# Redesigning a nanobody against a GHKL domain protein

The nanobody covered a patch of β-strands, neighbouring helices and loops on a GHKL domain-containing protein from Dorea longicatena, a surface mixing hydrophobic side chains with several acidic ones. Nothing was assayed: all structures and effects on binding were computed predictions.

Target sequence: MQIQVDEKLDFKCSYMKDVIRILGIFIDNAIEETRNMENGYIIIVAMNTEQGCLFSVTNNYKTKPELALMQQRGYTTKGENRGMGLYWAEELIKKNEIIHNMDITDTEVVQEIEIIKK

Starting nanobody sequence: EVQLVESGGGLVQAGGSLRLFCAASGFTFIYTTMAWLRQAPGKRREWVALISITGVTKYADSVKDRFTISRDNAKNTVSLQMNSLKPEDTAIYFCARRLPLRGFLWGQGTQVTVSS

A model of the two together, with the target as the first chain:
Amino acid sequence: MQIQVDEKLDFKCSYMKDVIRILGIFIDNAIEETRNMENGYIIIVAMNTEQGCLFSVTNNYKTKPELALMQQRGYTTKGENRGMGLYWAEELIKKNEIIHNMDITDTEVVQEIEIIKK
Amino acid sequence: EVQLVESGGGLVQAGGSLRLFCAASGFTFIYTTMAWLRQAPGKRREWVALISITGVTKYADSVKDRFTISRDNAKNTVSLQMNSLKPEDTAIYFCARRLPLRGFLWGQGTQVTVSS
């Protein structure tokens, strides 16, 4: 796991608790995807932008993820208070009007959120 | 290969409306935040409107309440409805996809000219 944070990362928002929960879900999914891989890796980036802050979680994969299915309600929810699933991350993203971006390449999946200052 | 093809530009009188269209291919559209950028003569390319994968929209202050971005995930298209157009809206308008870590990749653009 590699973590890259801007030297002077500075941001405040009223919903930071939700941001941390979203990032936790992205990281948990990245761990689930990579823990059975011989060459699994996770890269976490946090950086300032002109408009606010951006957080990115990247992992490689063995089998290409079905991200559309992972975003569906019942498909990403497992057990009672266990795991937060991408469904819950999306609900928090929508609630706080956070910008969410994803990308899938032949080798990596990226989960990215941006918080825009008002 | 990624392709973003804009259409719907043209000449319109001030106060009029135009709707721009963008056809996207070569990437997973439903996972990608999409945007419209514009570049007026002698000015930097600027961000105009953005629509995320969850449907969250953001607008530049100069176009807020006049422009509406929308997307059609079944057809891989993005639209920009532009109402109450002003001469200041004259620019080349670019469809763009968000790249990881704060980048955009944009198309060839379509000219919008608003006459007074």

Numbering is sequential along each chain, not by an antibody scheme. The starting design was the first reference, and each change was made on the best design so far.

## Design 1: I53F

Binder I53, in CDR2, lay against target strand residues H100 and M102. Following I53F, the target was predicted to be bound better than by the reference. F53 kept both partners, and binder T33 gained contact with target I99. The larger aromatic side chain probably covered this patch more fully. This design became the reference.

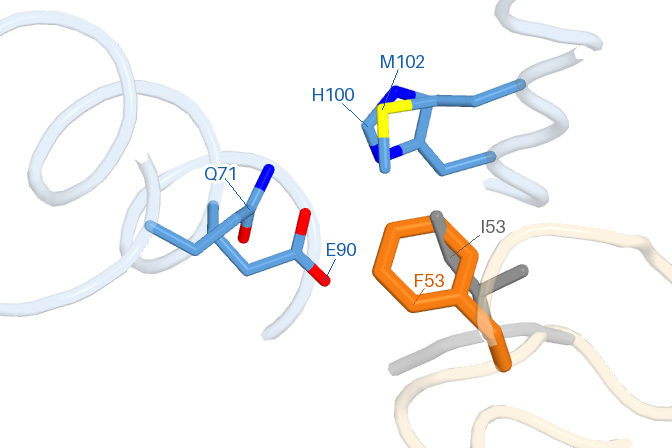
I53F, with the old side chain in gray, the new in orange, and target Q71, E90, H100 and M102 in blue. In every panel, a dashed line is a polar contact in that particular model; some don't hold up in repeat predictions, and the text doesn't count them.

## Design 2: T33H

In CDR1, binder T33 touched target I99 and N101, hydrogen-bonded to the H100 backbone, and bonded to N101 through its own backbone. The T33H variant was compared with the reference, and its predicted binding was far worse. No reliable placement emerged, so the cause was uncertain, though histidine may have been too bulky so near the strand. T33 stayed.

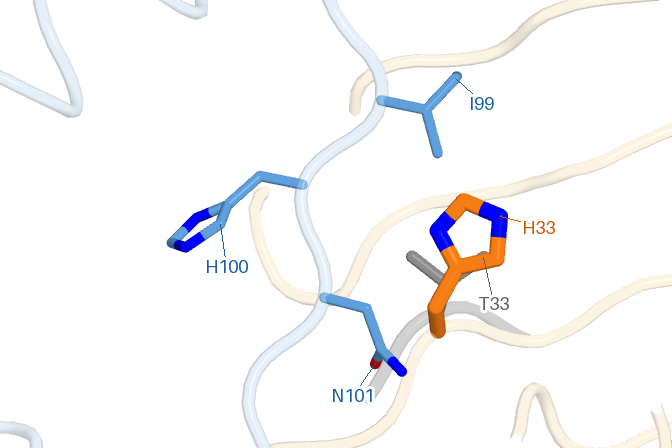
T33H beside target I99, H100 and N101.

## Design 3: S52K

Binder S52, in CDR2, rested on target I99. The S52K variant was expected to bind far less avidly than the reference. Its position on the target could not be modelled with confidence. Possibly a long, charged lysine found no room where serine had fitted. The change was dropped.

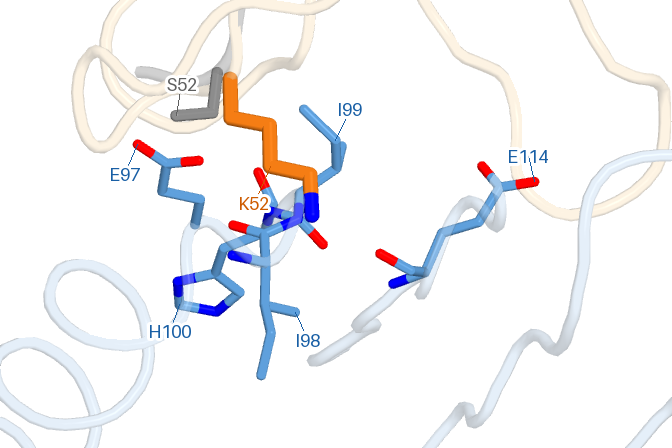
S52K laid onto the earlier design's pose, near target E97, I98, I99, H100 and E114.

## Design 4: Y31L

Binder Y31, in CDR1, contacted target L67, M102 and I104, and shared a backbone-to-backbone hydrogen bond with M102. In a word, the prediction for Y31L was neutral. Leucine lost L67 but kept the rest, suggesting that the backbone bond and some hydrophobic cover mattered more than the ring. The reference kept Y31.

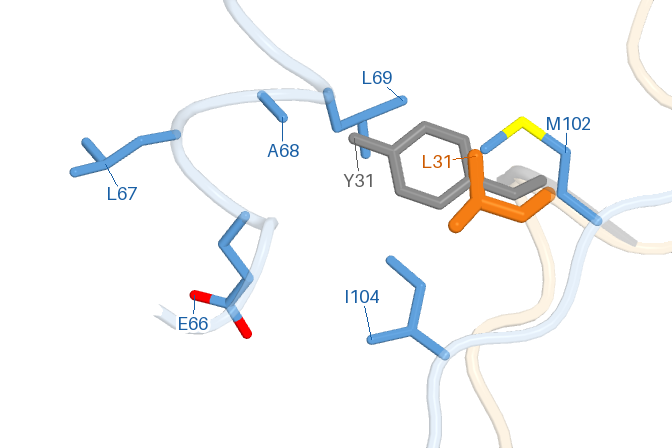
Y31L among target L67, A68, M102 and I104.

## Design 5: T54E

Binder T54, in CDR2, touched K94 on a target helix. With T54E, the modelled complex seemed far more tightly bound. E54 contacted target E90, K94 and H100 and hydrogen-bonded to H100, while binder F104 picked up target Q51. The longer reach and new bond apparently outweighed the like charge of nearby E90. This design became the reference.

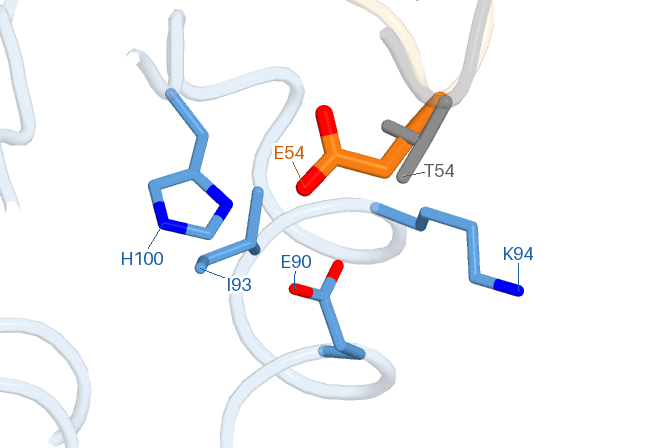
T54E with target E90, I93, K94 and H100.

## Design 6: P100A

In CDR3, binder P100 sat against target strand residues D103 and V110. After P100A, predicted binding was worse than for the reference. Alanine only grazed target N101, V110 and E112, and binder Y31, L50 and F104 each lost an interaction. The proline ring probably both filled this spot and shaped the loop, and it was retained.

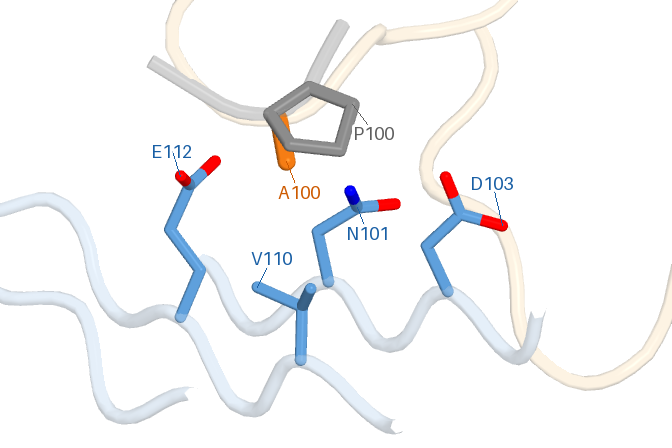
P100A facing target N101, D103, V110 and E112.

## Design 7: S52N

In the current reference, binder S52 only brushed target I99 and H100. Set against it, S52N was judged far worse in computed binding. Asparagine hydrogen-bonded to the target I98 backbone, but binder W47 and L50 lost target I116, and binder Y31 lost its bond to the target A68 backbone. As with lysine, extra bulk may have displaced the binder. S52 stayed.

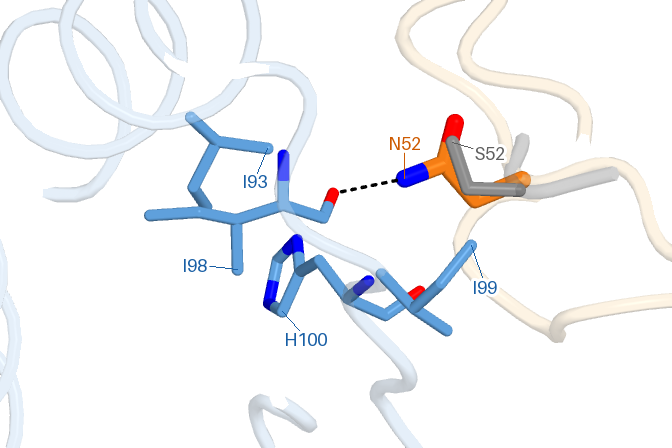
S52N near target I93, I98, I99 and H100.

## Design 8: R98P

Binder R98, in CDR3, lay along target N101 and formed a salt bridge with E114. The R98P variant was predicted to bind much less avidly than the reference. Proline made a backbone hydrogen bond to N101, but the bridge vanished and contacts shifted elsewhere. A new bridge from binder R102 to target D103 apparently could not offset the lost charge and constrained backbone. R98 was kept.

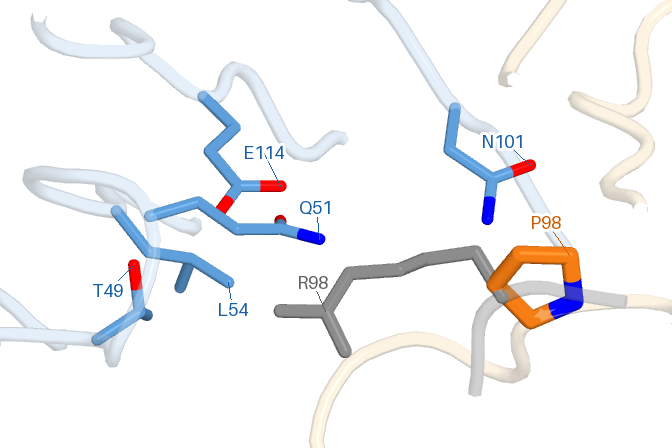
R98P with target T49, Q51, L54, N101 and E114.

## Design 9: P100L

Leucine replaced binder P100, which had contacted target D103 and V110. Summed up briefly, the prediction for P100L was far worse. L100 kept only V110, binder R98 rearranged its contacts, and binder W47 and F104 lost target I116 and Q51, respectively. With both smaller and larger replacements disfavoured, proline's particular shape seemed important. The reference stood.

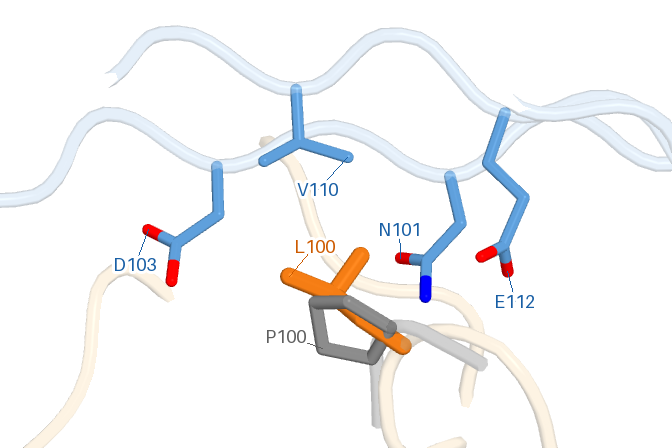
P100L beside target N101, D103, V110 and E112.

## Design 10: L99I

Binder L99, in CDR3, made only glancing contact with target N101 and E112. With L99I, the computed complex seemed more loosely bound. Isoleucine still skimmed N101, while binder Y31, L50 and F104 lost interactions. The local contacts explained little, although branching next to the backbone might have altered the loop. L99 remained.

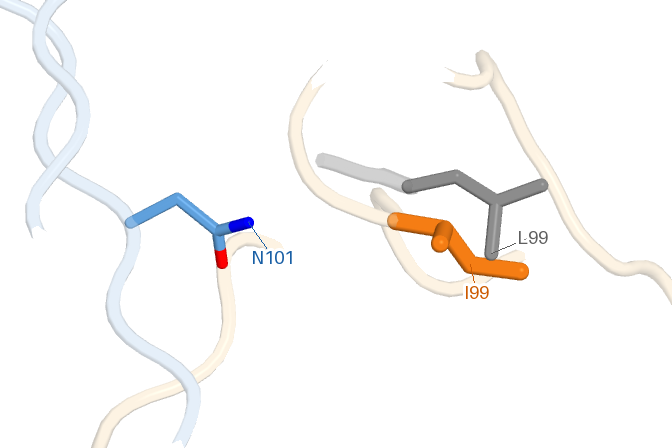
L99I next to target N101.

## Design 11: V56I

Binder V56, in CDR2, met target E97 and I99. Following V56I, the target was expected to be bound better than by the reference. I56 contacted target I93, E97 and I98, although binder K58 lost its packing against E97. The extra carbon probably helped fill the space where the target's helix gave way to a loop. This design became the reference.

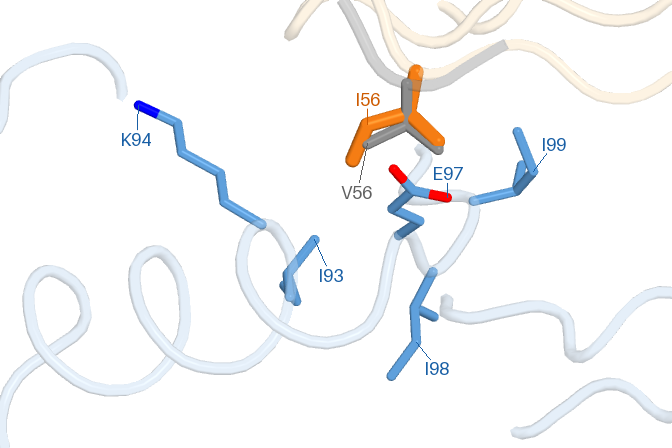
V56I among target I93, K94, E97, I98 and I99.

## Design 12: I56S

Binder I56, nestled against target I93, E97 and I98, was changed to serine. Compared with the reference, the variant's modelled binding was judged far worse. S56 kept E97 and hydrogen-bonded to the I98 backbone but lost I93. Binder Y31 gained contacts, whereas W47, L50 and F53 lost some. A polar bond seemed a poor substitute for hydrophobic bulk, and I56 stayed.

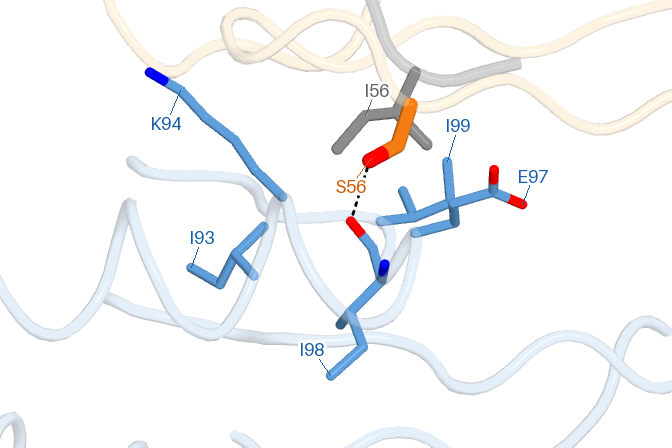
I56S with target I93, K94, E97, I98 and I99.

## Design 13: E54T

Binder E54, which touched target E90 and K94 and hydrogen-bonded to H100, was returned to threonine. The E54T variant was predicted to bind far less avidly than the reference. Threonine retained E90 and K94 but lost H100, and binder R102 lost a salt bridge with target D6. This supported the inference that reaching H100 mattered. E54 was kept.

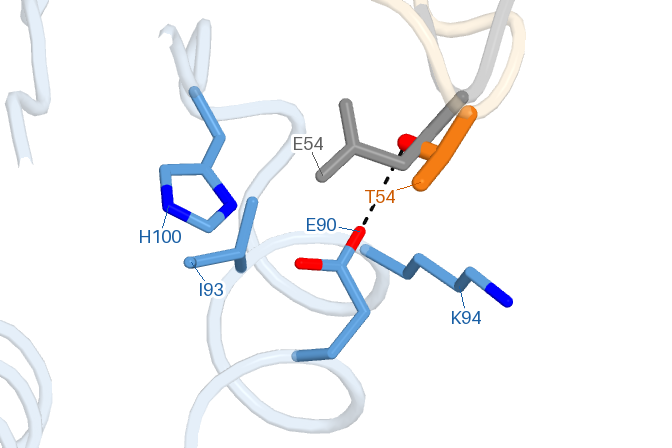
E54T near target E90, I93, K94 and H100.

## Design 14: K58Y

Binder K58, in CDR2, hydrogen-bonded to the target E97 backbone and lay across I99 and I116. In one word, the predicted outcome of K58Y was worse. Tyrosine reproduced those contacts, but binder W47 and L50 lost target I116, and binder I56 lost target I98. The ring may have disturbed its neighbours, or the positive charge may have mattered. The change was discarded.

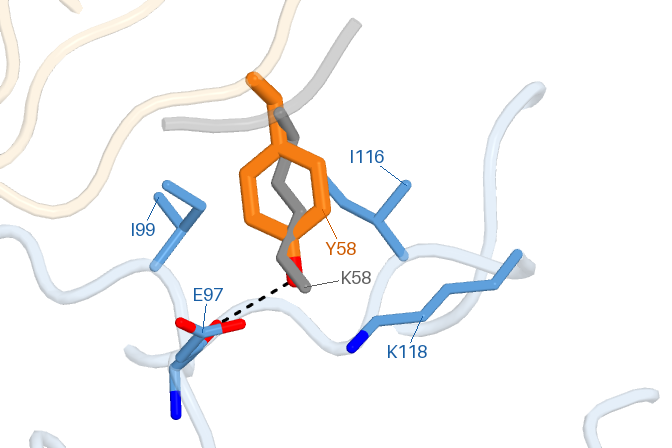
K58Y beside target E97, I99, I116 and K118.

## Design 15: K58M

Methionine replaced binder K58, the partner of target E97, I99 and I116. With K58M, the modelled complex seemed much more loosely bound. M58 kept only I116, which binder W47 and L50 again lost. Both replacements lacked the charge, but methionine also gave up the hydrogen bond and I99, perhaps explaining its larger cost. K58 remained.

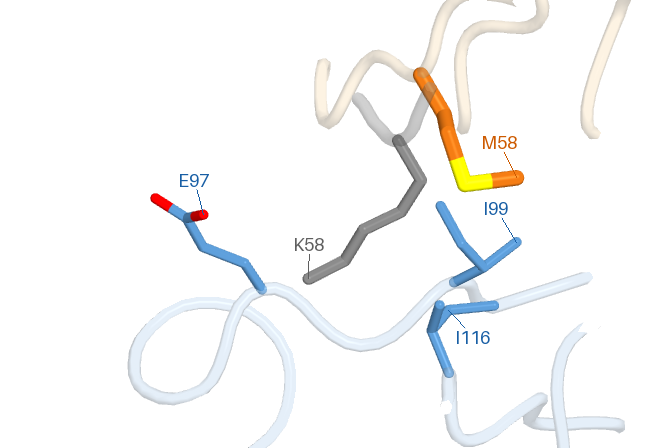
K58M with target E97, I99 and I116.

## Design 16: E54D

Binder E54, in contact with target E90, K94 and H100, was shortened to aspartate. Following E54D, the target was predicted to be bound less well than by the reference. D54 touched K94 and remained near the like charge of E90, without the H100 bond. Negative charge alone therefore seemed insufficient without glutamate's length. The reference was unchanged.

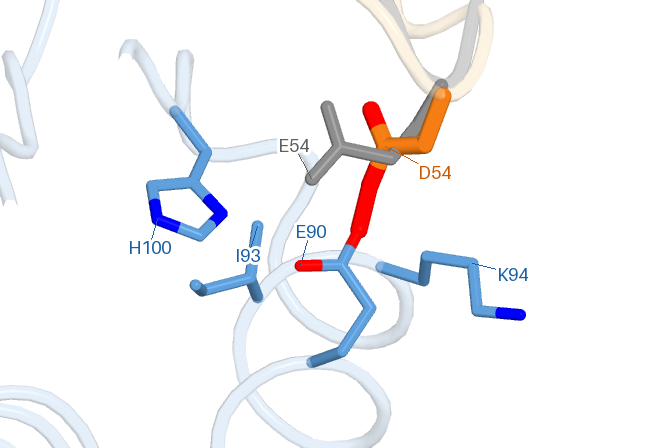
E54D facing target E90, I93, K94 and H100.

## The final design

The best design was design 11, carrying I53F, T54E and V56I, all in CDR2. It was predicted to bind far better than the start, with a confidently modelled interface.

Final nanobody sequence: EVQLVESGGGLVQAGGSLRLFCAASGFTFIYTTMAWLRQAPGKRREWVALISFEGITKYADSVKDRFTISRDNAKNTVSLQMNSLKPEDTAIYFCARRLPLRGFLWGQGTQVTVSS

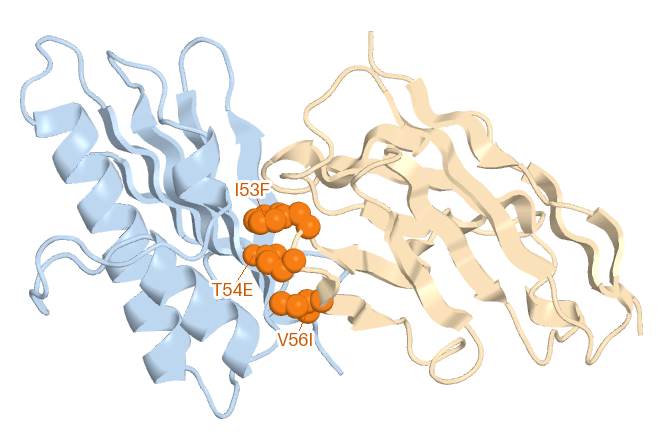
The whole final complex, with the target in pale blue, the binder in pale orange, and the I53F, T54E and V56I side chains as orange spheres.

## What this target wants from a binder

The predictions favoured a binder that followed the target strand from I99 to D103. Binder T33 and the backbone of Y31 supplied hydrogen bonds there. Position 31 accepted tyrosine or leucine, whereas histidine at 33 was strongly disfavoured.

In CDR2, they favoured a small serine at 52, phenylalanine at 53 over target H100 and M102, a glutamate at 54 long enough to bond with target H100, and hydrophobic isoleucine at 56 against target I93 and I98. Lysine suited position 58, bonding to the target E97 backbone while binder W47 and L50 stayed on target I116. In CDR3, they favoured arginine at 98 for its salt bridge with target E114, leucine over isoleucine at 99, and proline at 100.

The predictions argued against enlarging binder position 52, shortening 54 or 56, removing the basic side chains at 58 or 98, and replacing P100. A new hydrogen bond was not enough by itself: those made by binder N52 and S56 came with lost hydrophobic contacts and far weaker predicted binding.